The target was a eukaryotic phosphoglycerate mutase-like protein.

Target sequence: MAPTLHCIRHAQGYHNLSDENEEKYHDPDLTPRGREQCERLAKDFPYHQQIEYIIASPIRRTIQTALIGLDPAIKQHKLKLILAPRAQETSAKPSDTGTDLDKLQEEYGEKLDARHMTDDWNTNKGEWQMNSESIEAHVVELRRRISKLPHKHVALVAHGGVSCFLFDWIKADSWANTEYRSYDFIEGNGGHLKETEESRKRRANGPAGGFDPSNGDADEL

Starting minibinder sequence: MKRMKKIAKKYLGDNKKAQYDLILFYLAVKDKSPEGIELAKEIIEKMRRKYPDISEDFFEELEELVK

Modelled complex:
Amino acid sequence: MAPTLHCIRHAQGYHNLSDENEEKYHDPDLTPRGREQCERLAKDFPYHQQIEYIIASPIRRTIQTALIGLDPAIKQHKLKLILAPRAQETSAKPSDTGTDLDKLQEEYGEKLDARHMTDDWNTNKGEWQMNSESIEAHVVELRRRISKLPHKHVALVAHGGVSCFLFDWIKADSWANTEYRSYDFIEGNGGHLKETEESRKRRANGPAGGFDPSNGDADEL
Amino acid sequence: MKRMKKIAKKYLGDNKKAQYDLILFYLAVKDKSPEGIELAKEIIEKMRRKYPDISEDFFEELEELVK
């Protein structure tokens, strides 16, 4: 059986605060509010004990969201973050362009598993060009690899843009920071994903996760 | 993004490749930066070549967003 996939959008990063910051900052950190969102995610996420495998986009905000927001799962099962460059955000803007692997390993060390990383993953060139054909090819392969994992529950920490390629974006609302949704693979459909009924019910009155409008969190892409 | 979903439903139907190009158009145009606007215009021209059967009204809607 293919895993149930629990997908989480990263918490607020500095690029989310203004359009100017998207062009100004390279691979920025989470804001203090973003870290608070992650702490709430850690309390609210219901699958910490079932998660046996965590995939994260290698963008720093997704790494930070996973390390804070999934900390109970990480500690419970002594997990590392499996870095997946195919899950990176779908833009070549500075804020969406990743940090070189050697720098990530200096910063996060033993917390990362770099088995899928390549030297050119963050260059926005060749197979990593930010066009629909290349992005689609990466997403198809990512879904195929996840579908073959021997785990019942897998987490993926990624981005709003790439989620539009992974899932049915037409029928679903945009993702809030730290929002999570759960998906099953459709039998006989080559790795396509359908949101679980439980996940849809959970977000019926607002996004599930650490996003909290009562604390001034704003609806963002 | 809500407007992009309306445009996709109205003009693109089940054409997933065109939907993906529209997502990239949106990400390029949403900030109204000069670099983003130029990329968005390139995406429109690419889509015109790739999808000759899509209504001209679709392309006119996208062109309004880059003006």
């Amino acid at each position: 059986m293919a895993p149930t996939l629990h997908c989480i959008r990263h918490a607020q990063g500095y690029h989310n605060l203004s359009d100017e910051n998207e062009e100004k900052y390279h691979d920025p950190d989470l804001t203090p509010r973003g870290r608070e969102q992650c702490e709430r995610l850690a309390k609210d996420f219901p699958y910490h004990q079932q998660i046996e495998y965590i995939i994260a986009s290698p963008i720093r905000r997704t790494i930070q969201t996973a390390l804070i927001g999934l900390d109970p799962a990480i500690k419970q099962h002594k997990l590392k973050l499996i870095l997946a460059p195919r899950a990176q955000e779908t833009s070549a803007k500075p804020s969406d362009t990743g940090t070189d692997l050697d720098k990530l390993q200096e910063e996060y060390g033993e917390k990362l598993d770099a088995r899928h990383m390549t030297d050119d993953w963050n260059t926005n060139k060749g197979e990593w060009q930010m066009n629909s054909e290349s992005i689609e090819a990466h997403v198809v392969e990512l879904r195929r690899r996840i579908s073959k994992l021997p785990h019942k529950h897998v987490a993926l920490v990624a981005h709003g843009g790439v989620s539009c390629f992974l899932f049915d974006w037409i029928k679903a609302d945009s993702w809030a920071n730290t929002e999570y949704r759960s998906y099953d693979f459709i039998e006989g459909n080559g790795g396509h994903l359908k949101e679980t009924e439980e996940s849809r019910k959970r977000r019926a009155n607002g996004p599930a996760g650490g996003f909290d409008p009562s604390n001034g969190d704003a609806d963002e892409l | 993004m809500k407007r992009m979903k309306k445009i996709a439903k109205k003009y693109l139907g089940d054409n997933k490749k065109a939907q993906y190009d529209l997502i990239l158009f949106y990400l390029a145009v949403k900030d109204k930066s000069p670099e983003g606007i130029e990329l968005a215009k390139e995406i429109i021209e690419k889509m015109r070549r790739k999808y000759p059967d899509i209504s001209e009204d679709f392309f006119e809607e996208l062109e309004e967003l880059v003006k």

Every structure and effect here was computed rather than measured, with outcomes drawn from comparing predicted interfaces.

The first round swapped the binder's Leu22 to Gly and Asp31 to Asn, a pair predicted to weaken binding. Leu22, in helix 2, had grazed the target's Trp169, and glycine made no lasting contact. In the loop, Asn31 escaped the repulsion of nearby target acids but gave up a salt bridge to the target's Lys93. Glycine may have loosened the helix, though the swaps could not be judged separately. The starting design remained the running best.

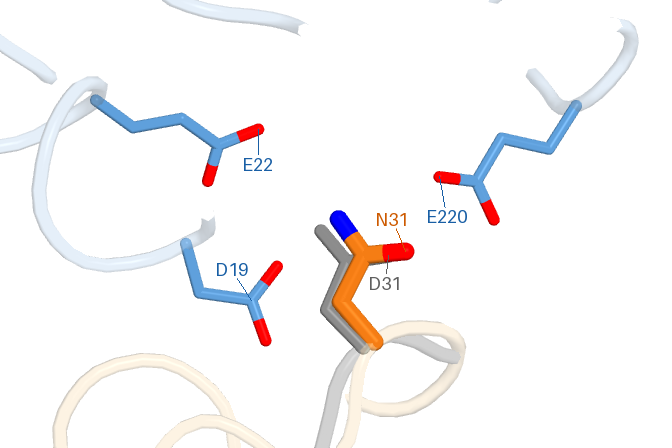
Asp31 to Asn near target Asp19, Glu22 and Glu220, with the old binder laid onto the new pose, the old side chain gray, the new one orange and target residues blue. In every panel, a dashed line is a polar contact in that particular model; the description keeps to bonds found in a majority of the models.

Round two changed Leu27 to Met in helix 2. Predicted binding was improved, and this became the running best. Leucine had offered only a backbone hydrogen bond to the target's Lys93. Methionine kept it and also settled against target Glu89, Thr90, Gly161 and Leu221, so its longer, flexible chain probably reached a surface that branched leucine could not.

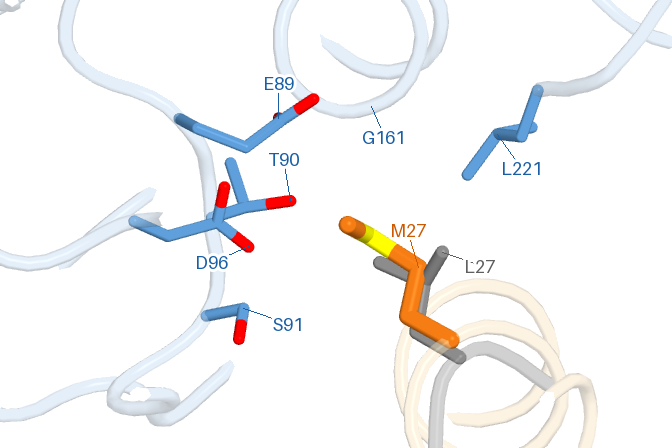
Leu27 to Met among target Glu89, Thr90, Ser91, Asp96, Gly161 and Leu221.

Next came Lys5 to Phe with Ile23 to Val, which was expected to hurt and was dropped. From helix 1, Lys5 had lain against the target's Trp169 and Ile170 and hydrogen-bonded to the backbone of its Ala172. Phenylalanine merely brushed that loop. Val23 kept isoleucine's target partners, Cys164, Phe165 and Trp169, so the contacts cast more suspicion on position 5.

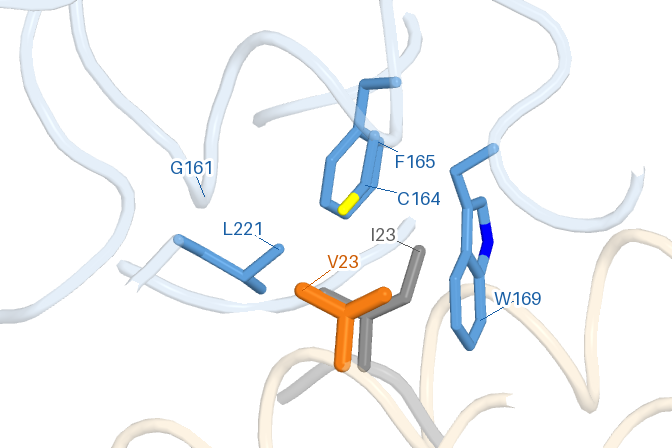
Ile23 to Val beside target Gly161, Cys164, Phe165, Trp169 and Leu221.

In round four, Gln19 to Phe was expected to reduce affinity sharply. This helix 2 glutamine had touched both Trp169 and Ile170 of the target, whereas phenylalanine touched only the tryptophan. The binder's Ala8 also lost Ile170, and its Lys30 lost a salt bridge to target Glu22. The rigid ring may have disturbed how the helices sat against that target loop.

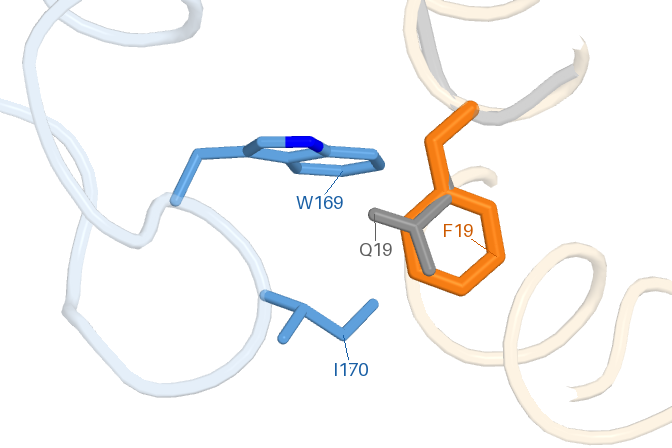
Gln19 to Phe beside target Trp169 and Ile170.

Round five combined Lys2 to Arg with Gln19 to Phe, and predicted binding was greatly reduced. Position 2 had no consistent partner before or after. Phe19 again missed the target's Ile170, the binder's Ala8 came away from Trp169 and Ile170, and its Lys17 lost a salt bridge to target Glu136. Given the previous round, phenylalanine was the likely cause.

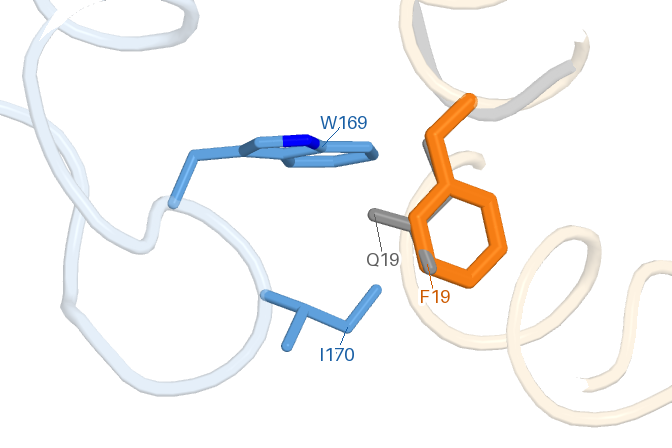
Gln19 to Phe in the double swap, with target Trp169 and Ile170.

Round six tried Lys5 to Phe alone, which was predicted to weaken binding considerably. This time the ring rested on the target's Trp169, Ile170 and Lys171, but the hydrogen bond to Ala172 was gone, and the binder's Gln19 slipped off Ile170. Nonpolar contact apparently could not replace a flexible chain tipped with a hydrogen-bond donor.

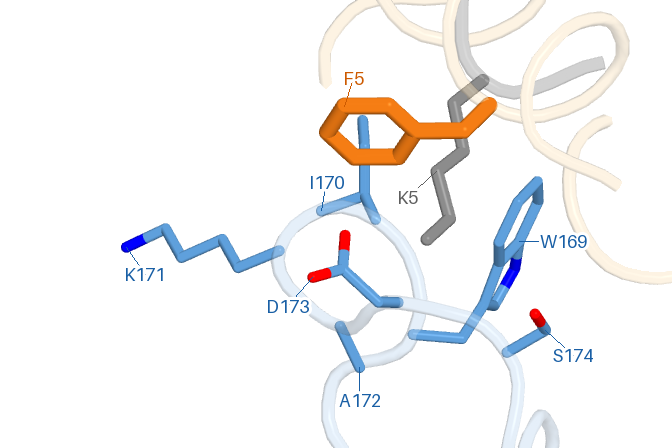
Lys5 to Phe along the target stretch from Trp169 to Ser174.

With Ala8 to Tyr, the design in round seven was expected to be a much weaker binder. The small helix 1 alanine had nestled against target Trp169 and Ile170. Tyrosine retained only Ile170, while the binder's Lys9 and Gln19 both lost that residue. The large ring probably crowded its neighbours out of a tight space.

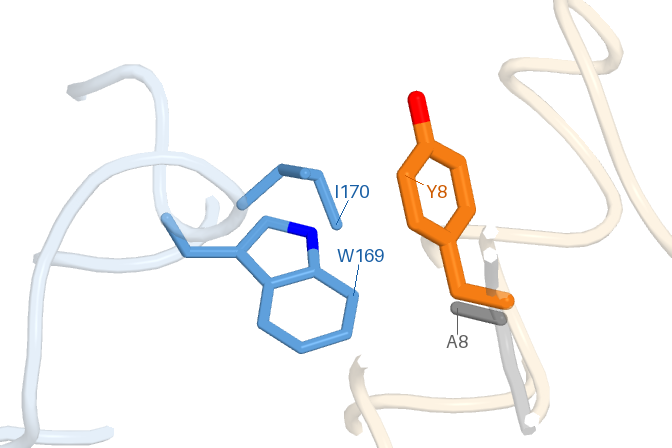
Ala8 to Tyr next to target Trp169 and Ile170.

Round eight made the single swap Lys2 to Arg, and predicted binding was essentially unchanged. Neither residue engaged the target steadily from this spot early in helix 1, and the charge was conserved. The running best still carried only Met27 as a change from the start.

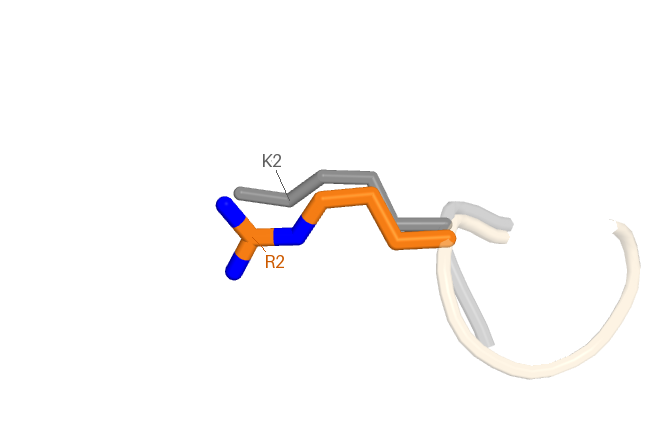
Lys2 to Arg, with no target residue near enough to draw.

Round nine paired Tyr20 to Glu with Asp21 to Leu, and was expected to hurt badly. In helix 2, Tyr20 had leaned on the target's Glu136 and Phe165, and Asp21 had hydrogen-bonded to its Ser132. The variant could not be placed reliably, so its contacts were unknown. Putting an acid beside Glu136, removing the ring or losing the hydrogen bond could each have contributed.

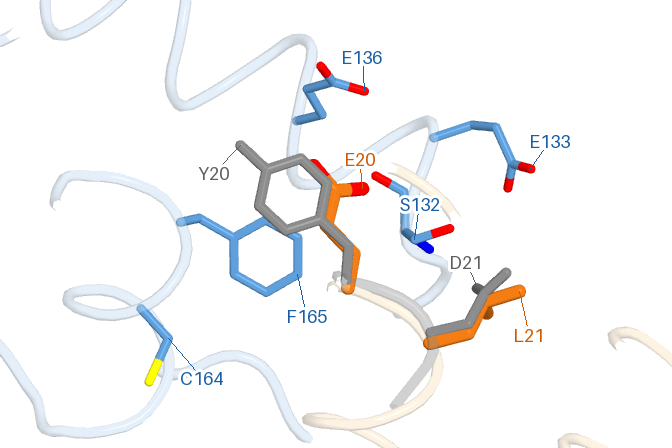
Tyr20 to Glu and Asp21 to Leu, laid onto the earlier design's pose, with target Ser132, Glu133, Glu136, Cys164 and Phe165.

In round ten, Ile23 to Val and Asp31 to Gly were together expected to enhance affinity, and both joined Met27 in the running best. Val23 preserved the contacts of helix 2 with target Cys164, Phe165 and Trp169. Asp31 had formed a salt bridge with the target's Lys93 but sat close to its Glu22 and Glu23, while glycine only skimmed that area. Relief from repulsion may have outweighed the lost bridge, although neither swap was tried alone and the pair containing Asn31 had also removed the charge.

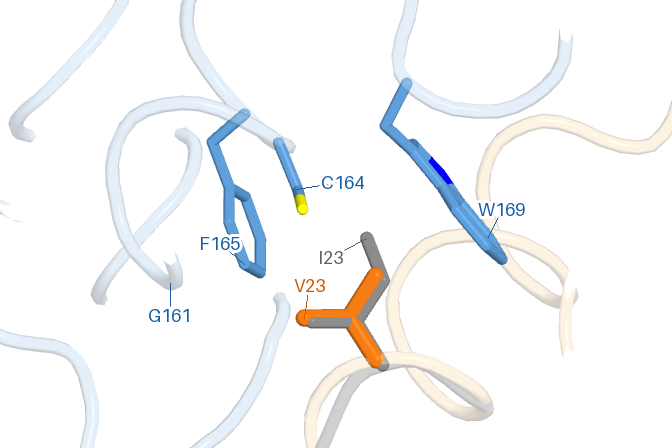
Ile23 to Val with target Gly161, Cys164, Phe165 and Trp169.

Round eleven, Leu24 to Val, was expected neither to help nor to hurt, and leucine stayed. From helix 2 it had reached target Asn131, Ser132, Ile135 and Phe165, of which valine kept only Ser132. New contacts from the binder's Met27 and Lys30 may have compensated, or the lost packing may have mattered little.

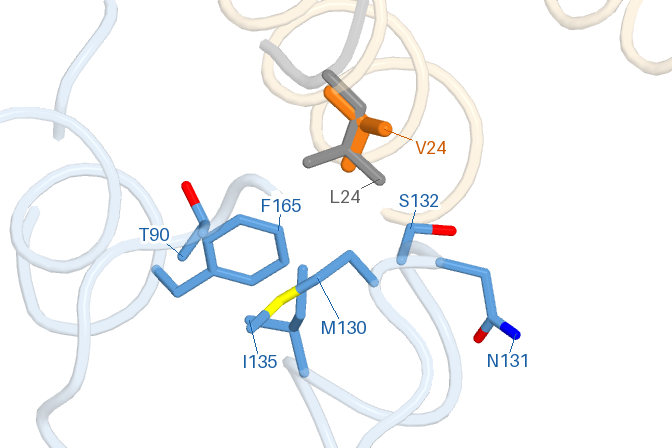
Leu24 to Val among target Thr90, Met130, Asn131, Ser132, Ile135 and Phe165.

Tyr26 to Lys, in round twelve, was predicted to weaken binding. The helix 2 tyrosine had rested against the target's Leu221, which lysine scarcely reached, and the binder's Lys5 and Ala8 lost target Ile170. A broad ring presumably suited that leucine better than a thin, charged chain did.

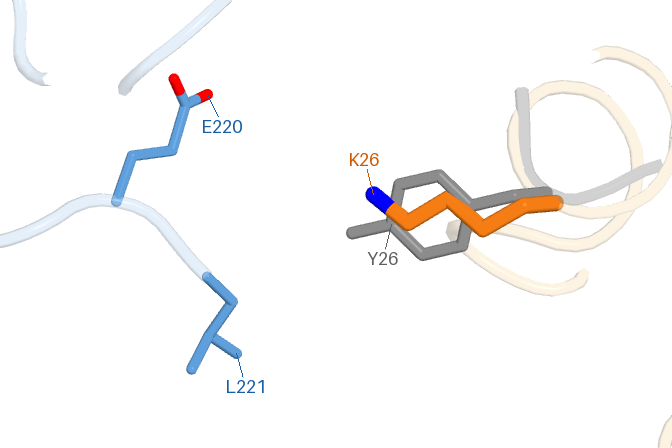
Tyr26 to Lys near target Glu220 and Leu221.

Round thirteen swapped Lys5 to Arg, leaving predicted binding about the same, so lysine was retained. Arginine preserved the packing on target Trp169 and Ile170 and the hydrogen bonds to the backbone of Trp169 and Ala172. It also reached the target's Asp173 and Ser174, to no evident benefit. Either long hydrogen-bond donor seemed able to do the job.

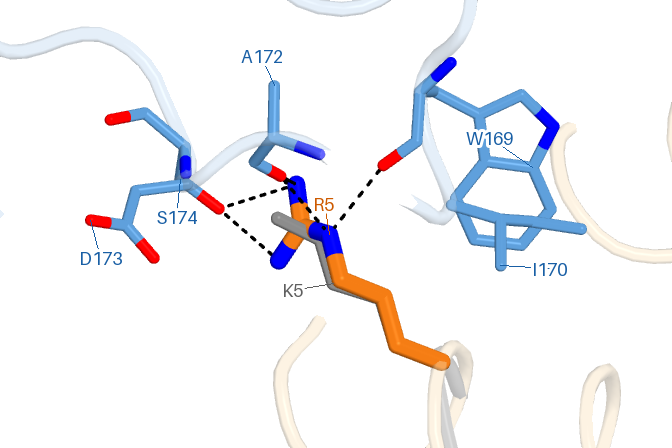
Lys5 to Arg with target Trp169, Ile170, Ala172, Asp173 and Ser174.

In round fourteen, Leu22 to Pro was expected to reduce affinity severely. Leucine had been lying against the target's Trp169, and the proline variant had no trustworthy placement. Proline lacks the backbone hydrogen that a helix needs, so it probably distorted helix 2, which carried much of the interface.

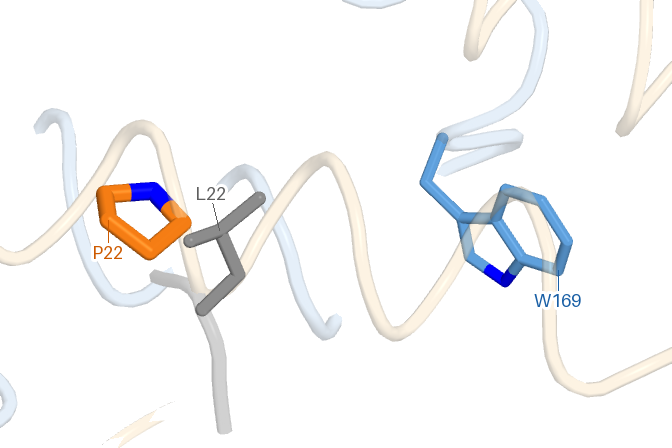
Leu22 to Pro beside target Trp169.

Round fifteen changed Glu35 to Gln, and predicted binding hardly moved. This helix 3 glutamate had sat near the like-charged Glu23 of the target, and neutral glutamine made contact with it. The repulsion was perhaps too mild to matter, and the swap was not kept.

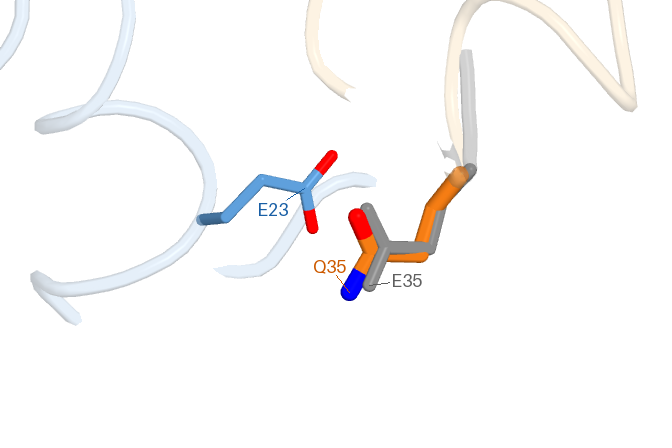
Glu35 to Gln next to target Glu23.

Glu35 to Asp and Lys46 to Leu came together in round sixteen and were expected to make little difference. Aspartate left the same charge near target Glu23, and position 46, also in helix 3, had no regular target partner either way. The running best stayed as it was.

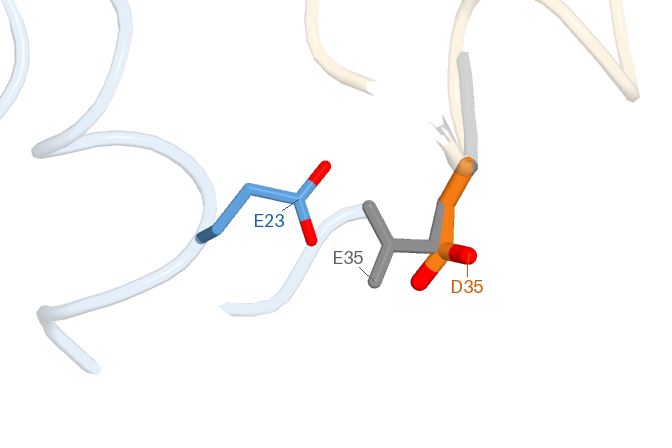
Glu35 to Asp next to target Glu23.

Round seventeen joined Lys5 to Arg with Gln19 to Phe, giving what was expected to be a weaker binder. Arg5 held the backbone of target Ala172 but left Trp169 and Ile170. Phe19 traded the target's Ile170 for Cys164, and the binder's Met1 and Met4 came off Trp169. Since arginine alone had been neutral, phenylalanine was again the likelier cause.

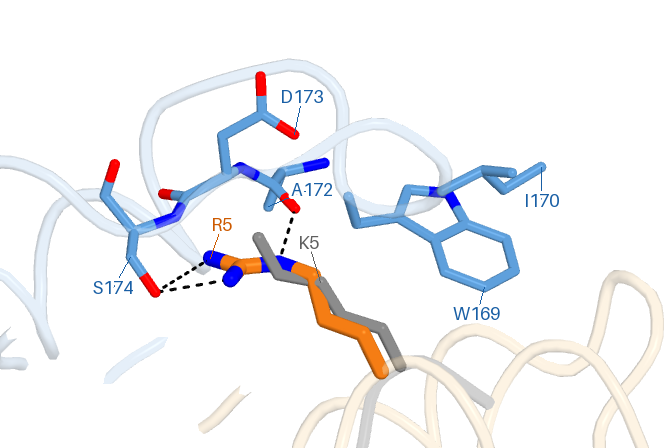
Lys5 to Arg in the double swap, with target Trp169, Ile170, Ala172, Asp173 and Ser174.

The overall best was therefore the design from round ten, carrying Ile23 to Val, Leu27 to Met and Asp31 to Gly. It was expected to be a much stronger binder than the start, and its interface was modelled with confidence.

Final sequence: MKRMKKIAKKYLGDNKKAQYDLVLFYMAVKGKSPEGIELAKEIIEKMRRKYPDISEDFFEELEELVK

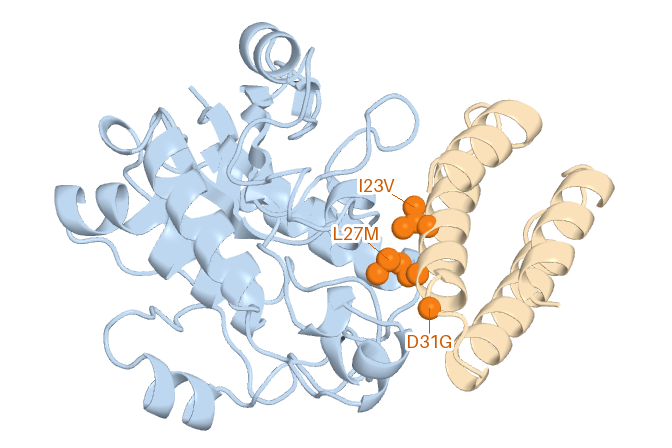
The whole final complex, with the target pale blue, the binder pale orange and the changed side chains Val23, Met27 and Gly31 as orange spheres.

So what did this target want? The predictions favored a close fit of helices 1 and 2 around the target's Trp169 and Ile170. On the binder, that meant a long hydrogen-bond donor, Lys or Arg, at position 5, a small Ala at 8 and Gln at 19. Along helix 2, they favored Leu22 against target Trp169, a branched nonpolar residue at 23 against Cys164 and Phe165, Tyr26 against Leu221, and a flexible Met27 reaching Glu89 and Leu221. Binder Tyr20 and Asp21 were supported only as a pair, as were Val23 and the uncharged Gly31 beside the target's acidic patch. Binder positions 2, 24, 35 and 46 tolerated the swaps tried. The things to avoid, by these predictions, were aromatic rings at 5, 8 or 19, lysine at 26, and proline, or possibly glycine, at 22.